# A nanobody against the helical face of CutA

A glutamate on one helix of CutA, the periplasmic divalent cation tolerance protein from Sphingomonadales, met the backbone of three consecutive residues in the starting nanobody. Every effect on binding described here, like every structure, came from prediction rather than experiment.

Target sequence: MGRTCAGTARVSDNGAALIWCPFPDVESAKAAAQVLLEERLVACANIAPAMTSVFRYKDKVQSATEAGALFKTTGALLDAAIERLAALHPYDTPAISGWHADSAPQTTVGWLHDETVGGD

Starting nanobody, numbered sequentially: EVQLVESGGGLVQPGGSLRLSCAASGVTFPTLLMGWFRQAPGKGREFVATHLNGKYLTRTNYADSVKGRFTISRDNAGNSVYLQMNSLRAEDTAVYYCLFLLVDRSNNDRLYHYWGQGTQVTVSS

Modelled complex:
Amino acid sequence: MGRTCAGTARVSDNGAALIWCPFPDVESAKAAAQVLLEERLVACANIAPAMTSVFRYKDKVQSATEAGALFKTTGALLDAAIERLAALHPYDTPAISGWHADSAPQTTVGWLHDETVGGD
Amino acid sequence: EVQLVESGGGLVQPGGSLRLSCAASGVTFPTLLMGWFRQAPGKGREFVATHLNGKYLTRTNYADSVKGRFTISRDNAGNSVYLQMNSLRAEDTAVYYCLFLLVDRSNNDRLYHYWGQGTQVTVSS
């Protein structure tokens, strides 16, 4: 799809959305991803197996090794996917952030719709 | 068995109004999300409006193209969702589908999704 054909007429809320969340390890991230994919709330998850997290806890700056997961879904399902992820996550207060993509190729948006409940 | 039935579609002039209803039967699980999608001929299904009432989030969202003109609402006593459509335009012409996400709390909060069969909205002079 050419950029000019889809430029101003294609909506930046065209249905692509992302969720980032750290996990204690790869296995917990994979377990959450499995459920979200099976329930078709997300189309995929990219899991980074080791990252250094630096954070403030009990008045001290601390660090830990965590896994990071990037989930990909549609704008329409973003909040439902976040709600489900919060329920699945092993932490009491997981740092879940979601956002709408400002732009994505039409083929990416179509794939996201096809692989989630919107594509039924 | 869960079934969703949309109603309230029809032919209306530009600038007119319609109210769509979606009635769910056979619902034995709590509802996490109720929503409306639409599909114009030759196009993909498009998000219109959702209402999520979850443990962690309560949120109503609208597509930019319908903000200020459409309002989603629900029947607190039943499993029905509505879409009030005002200031209708030709580009709103589509089949409108409702979507429910239900939570099975007896099975690890597993989510199930259900679609209605659709109701036609035609905006034409």

That glutamate was the target's Glu83, hydrogen bonded to CDR2 residues Lys55, Tyr56 and Leu57. CDR3 reached the target's Glu39, Arg84 and Val117, while the framework covered its Ala76. Each candidate was compared with its parent, the best design up to that point.

## Leu57Ser and Asn107Val

With Leu57Ser and Asn107Val, the predicted interface was about as good as the parent's. In CDR2, Leu57 had rested against the target's Asp79 and Ile82, whereas serine only grazed Glu83. CDR3 position 107 made no lasting contact either way. The lost packing apparently cost little, but neither mutation was kept.

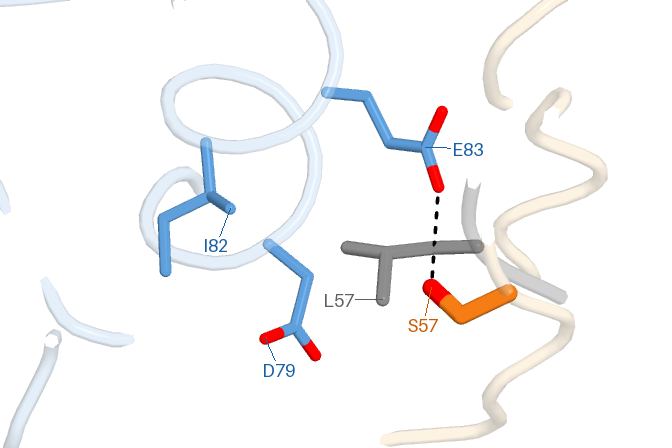
Leu57Ser beside target Asp79, Ile82 and Glu83, with the old side chain gray, the new one orange and target residues blue. Here and below, any dashes link polar atoms that lie close in one sampled model; the discussion ignores those that don't recur across predictions.

## Thr50Leu

The Thr50Leu variant was predicted to bind better and became the parent. In CDR2, threonine had hardly reached the target's Ala76, but leucine packed against it, plausibly because a longer, nonpolar side chain suited that methyl group. The binder's Leu33 also gained contact with target Ala80.

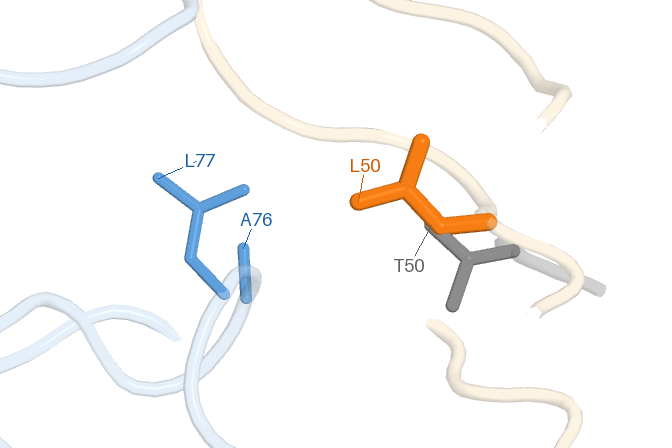
Thr50Leu beside target Ala76 and Leu77.

## Leu52Trp and Leu99Trp

Predicted binding was severely impaired by Leu52Trp with Leu99Trp. Leu52 in CDR2 had covered the target's Asp79, Ala80 and Glu83, and Leu99 in CDR3 had touched its Val117. The variant could not be placed reliably, perhaps because one or both indoles were too bulky.

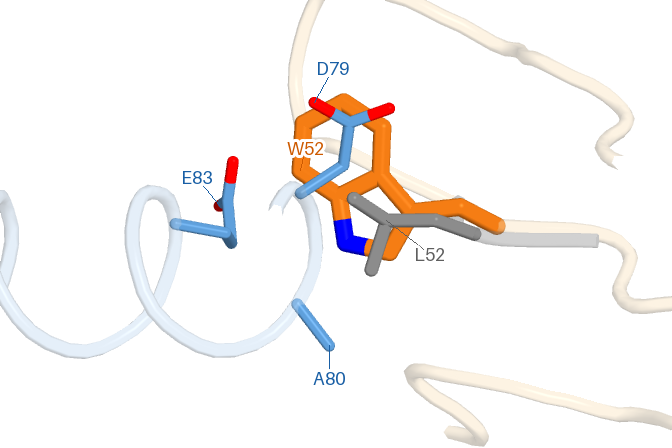
Leu52Trp, laid onto the parent's pose, beside target Asp79, Ala80 and Glu83.

## Tyr56Met and Arg59Gln

Following Tyr56Met and Arg59Gln, both in CDR2, the complex showed weaker predicted binding. Methionine kept tyrosine's contacts with the target's Glu83 and Ala86 but missed Ala87. Neutral glutamine still lay against target Asp79, without arginine's salt bridge. Either loss could have been responsible.

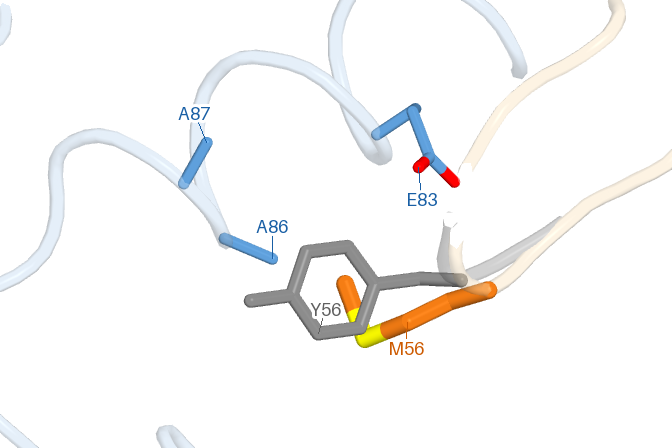
Tyr56Met beside target Glu83, Ala86 and Ala87.

## Gly54Asp and Tyr56Lys

Computed binding strength with Gly54Asp and Tyr56Lys was far below the parent's, and no dependable pose emerged. The CDR2 glycine had skimmed the target's Glu83, so aspartate may have brought like charges together. Lysine, meanwhile, removed the ring that had covered target Ala86 and Ala87.

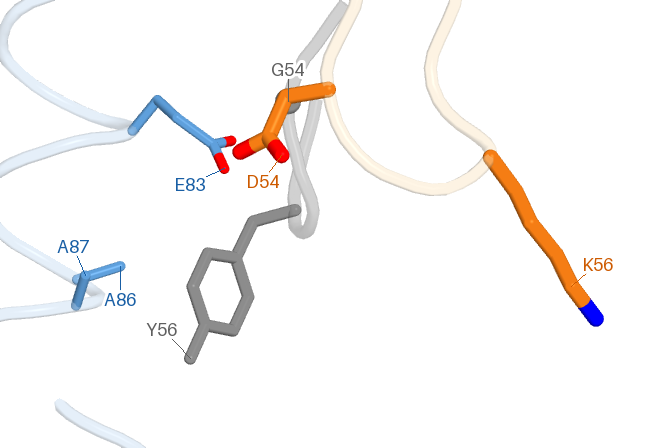
Tyr56Lys and Gly54Asp, laid onto the parent's pose, near target Glu83, Ala86 and Ala87.

## Leu52Thr and Arg59Trp

Leu52Thr with Arg59Trp gave a much worse predicted interface, with no trustworthy pose. Threonine offered less nonpolar surface to the target's Ala80, and tryptophan could not replace the salt bridge to its Asp79. These possible costs could not be separated.

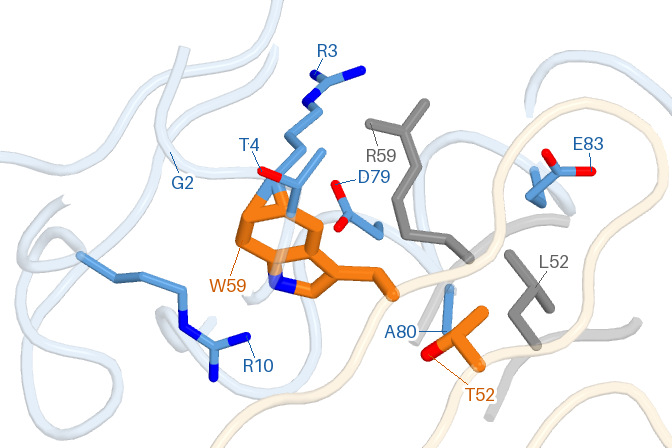
Leu52Thr and Arg59Trp with target residues including Asp79, Ala80 and Glu83.

## Leu99Phe and Leu101Phe

The candidate carrying Leu99Phe and Leu101Phe was predicted to bind worse. Within CDR3, position 99 lost the target's Val117, and position 101, previously just brushing target Leu41, picked it up. The rings thus only traded a contact, while the binder's Leu50 lost target Ala76.

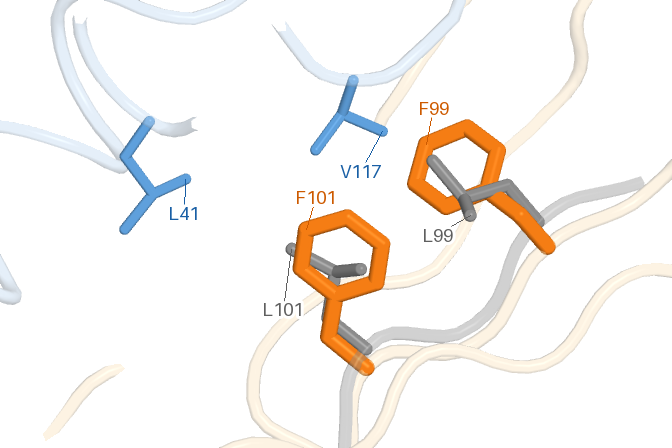
Leu99Phe and Leu101Phe near target Leu41 and Val117.

## Leu52Trp and Tyr56Trp

Modelled binding was badly impaired by Leu52Trp with Tyr56Trp. Both tryptophans still touched the target's Glu83, but position 52 lost its contact with Asp79 and position 56 with Ala87. The whole pose shifted, suggesting that CDR2 could not seat this much bulk against the helix.

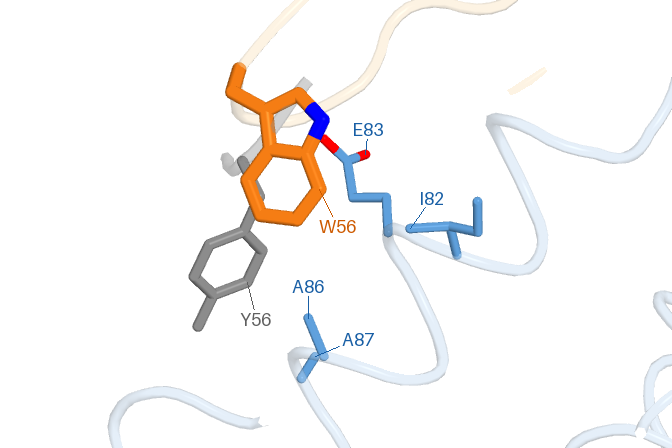
Tyr56Trp beside target Ile82, Glu83, Ala86 and Ala87.

## Leu111Ile

After Leu111Ile, predicted binding was essentially unchanged. This CDR3 leucine had touched the target's Glu39 and Leu41; isoleucine gave up Leu41 but added a backbone hydrogen bond to Glu39. Gains and losses elsewhere seemed to balance too, and leucine stayed.

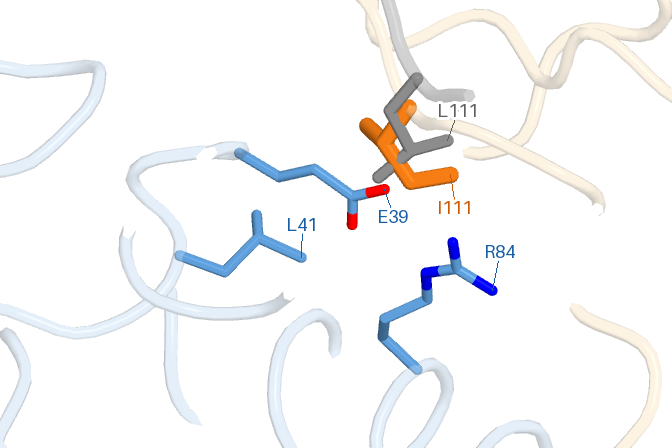
Leu111Ile near target Glu39, Leu41 and Arg84.

## Arg110Trp

Expected binding strength for Arg110Trp was level with the parent's, which remained in place. The CDR3 arginine had scarcely met the target's Glu39, whereas tryptophan spread across Val35, Glu38 and Glu39. The contacts did not explain why this extra packing brought no benefit.

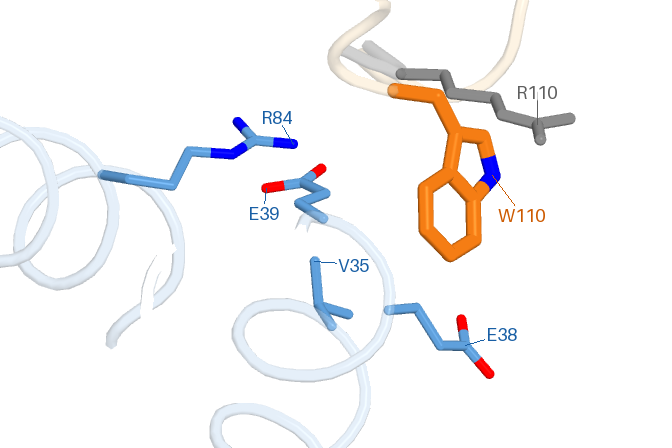
Arg110Trp near target Val35, Glu38, Glu39 and Arg84.

## Leu32Met and Arg110Trp

Leu32Met with Arg110Trp gave a better predicted interface, and both were carried forward. In CDR1, methionine packed against the target's Glu83, which leucine had only grazed in the parent; its flexible chain may have fitted the glutamate's aliphatic stem better. Trp110 made the same contacts as before. Since tryptophan alone had been neutral, the gain pointed to Met32, by itself or in combination.

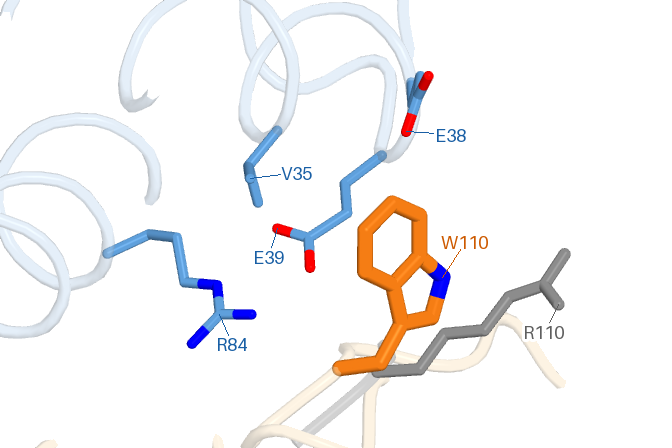
Arg110Trp, in the double mutant, near target Val35, Glu38, Glu39 and Arg84.

## Leu50Trp and Leu101Ile

The Leu50Trp and Leu101Ile variant was predicted to bind far worse. Trp50 kept the target's Ala76, hydrogen bonded to its backbone and reached Asp79, while Ile101 made no lasting contact. However, binder Leu33 lost target Ala80, and binder Arg45 lost its bond to target His113. The indole may have wedged the surfaces apart.

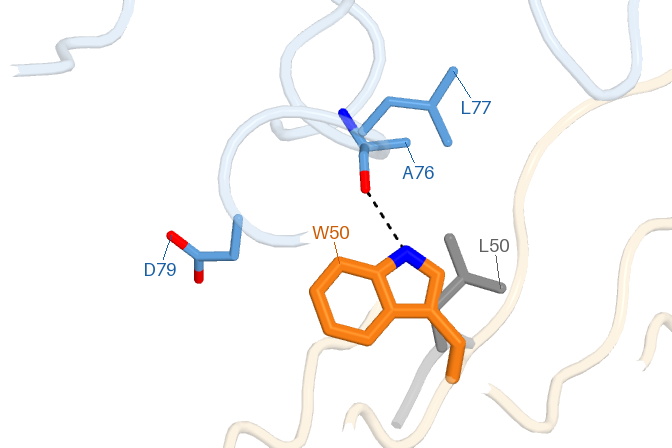
Leu50Trp beside target Ala76, Leu77 and Asp79.

## Leu57Tyr and His113Met

Computed binding was heavily impaired by Leu57Tyr with His113Met. Tyrosine kept leucine's contacts and added packing on the target's Glu83, though binder Met32 lost its own. In CDR3, methionine retained target Val117 but gave up histidine's contact with Arg40 and its hydrogen bond to the Glu39 backbone. Either crowding or that missing bond might have mattered.

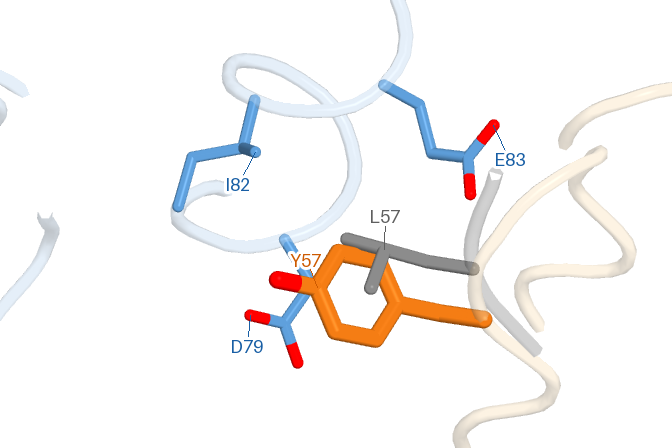
Leu57Tyr beside target Asp79, Ile82 and Glu83.

## Leu50Asp and Leu111Tyr

Following Leu50Asp and Leu111Tyr, predicted binding fell sharply and the pose became uncertain. Aspartate put a charge where leucine had covered the target's Ala76, near acidic Asp79. Tyrosine enlarged a residue already lying against target Glu39. Either could have been the cause.

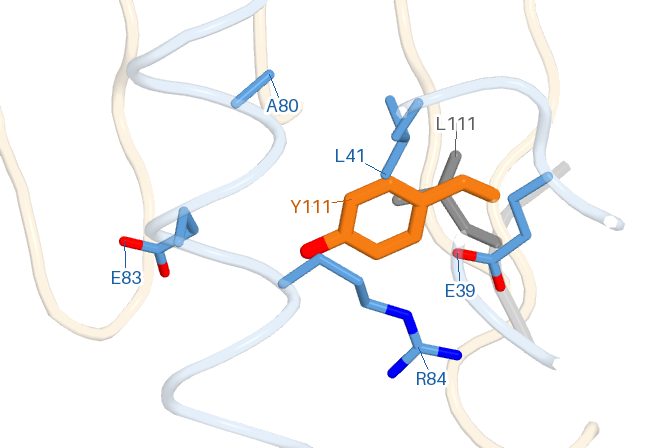
Leu111Tyr near target Glu39, Leu41 and Arg84.

## Tyr56Ser

Modelled binding strength for Tyr56Ser was lower than the parent's. Serine kept the backbone bond to the target's Glu83 and added one through its hydroxyl, but abandoned the packing on Glu83, Ala86 and Ala87. The extra hydrogen bond apparently could not replace the ring.

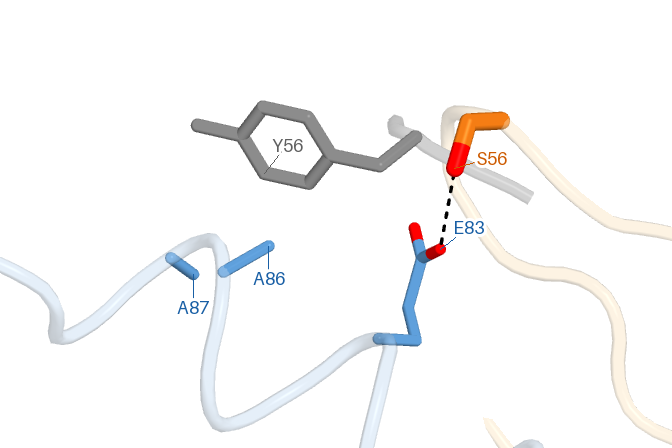
Tyr56Ser beside target Glu83, Ala86 and Ala87.

## Tyr56Phe and Trp110Phe

With Tyr56Phe and Trp110Phe, the predicted interface matched the parent's, and neither was retained. Phe56 reproduced tyrosine's contacts, suggesting that the hydroxyl was dispensable. Phe110 left the target's Val35, Glu38 and Glu39 and merely brushed Arg84, again implying that packing here contributed little.

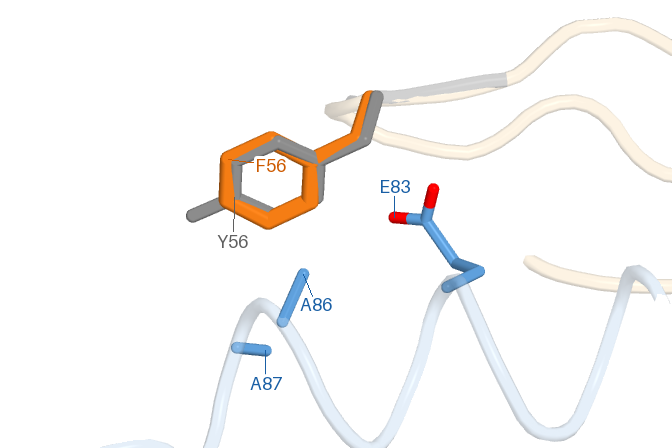
Tyr56Phe beside target Glu83, Ala86 and Ala87.

## Tyr56Arg

The Tyr56Arg variant was predicted to bind much worse. Arginine formed a salt bridge with the target's Glu83 and still touched Ala86, but lost Ala87. The binder's Met32, Leu33 and Arg45 also lost contacts. Pairing charges seemed a poor exchange for a flat ring over the alanines.

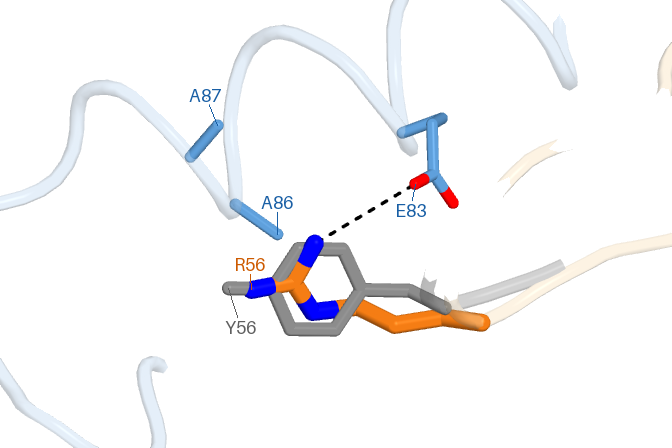
Tyr56Arg beside target Glu83, Ala86 and Ala87.

## Leu33Ala and Asn53Ser

Predicted binding was improved by Leu33Ala with Asn53Ser, and both were kept. In CDR1, alanine gave up leucine's contact with the target's Ala80, while CDR2 position 53 had no steady contact before or after. The binder's Leu50 also lost target Ala76. These contacts did not explain the gain, and neither mutation could be credited alone.

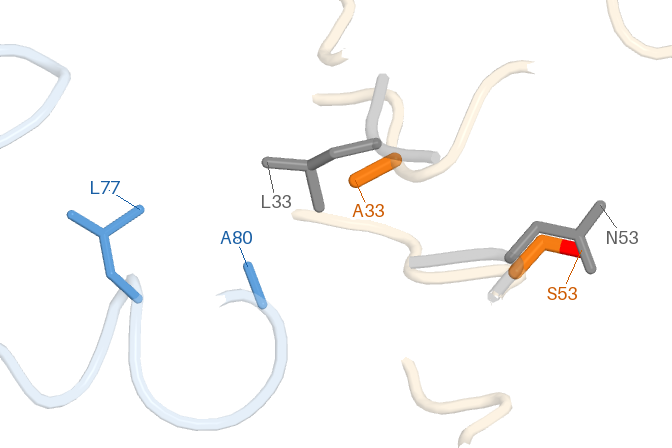
Leu33Ala and Asn53Ser near target Leu77 and Ala80.

## The resulting design

The best design carried Leu32Met, Leu33Ala, Thr50Leu, Asn53Ser and Arg110Trp. Its interface was confidently modelled, and its predicted binding was far better than the starting nanobody's.

Final sequence: EVQLVESGGGLVQPGGSLRLSCAASGVTFPTMAMGWFRQAPGKGREFVALHLSGKYLTRTNYADSVKGRFTISRDNAGNSVYLQMNSLRAEDTAVYYCLFLLVDRSNNDWLYHYWGQGTQVTVSS

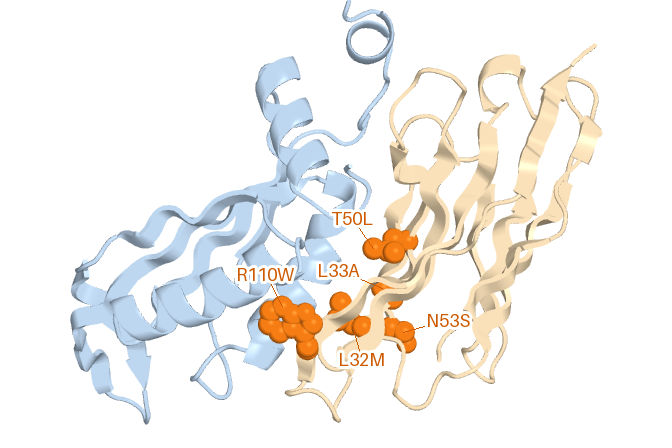
The final complex, with the target pale blue, the binder pale orange and the changed side chains as orange spheres.

## What the predictions favored

The interface centred on the target helix running through Asp79 to Ala87. The predictions favored holding its Glu83 with the backbone of binder residues 55 to 57, with a tyrosine or phenylalanine ring at 56 covering target Ala86 and Ala87. They also favored moderately sized nonpolar residues nearby: Met32 against target Ala80 and Glu83, and leucine at 50, although its Ala76 contact did not persist. Binder Leu52 and the salt bridge from binder Arg59 to target Asp79 appeared worth keeping, though both were changed only in double mutants.

In CDR3, the favored design used Leu111 and His113 to hydrogen bond to target Glu39, and Leu99 to touch target Val117. Position 110 tolerated varied side chains, and isoleucine served equally at 111.

The predictions disfavored serine or arginine at 56, and every pair that put tryptophan at 50 or 52 or aspartate at 50 or 54. Added contacts often brought no predicted gain when they displaced packing along the helix.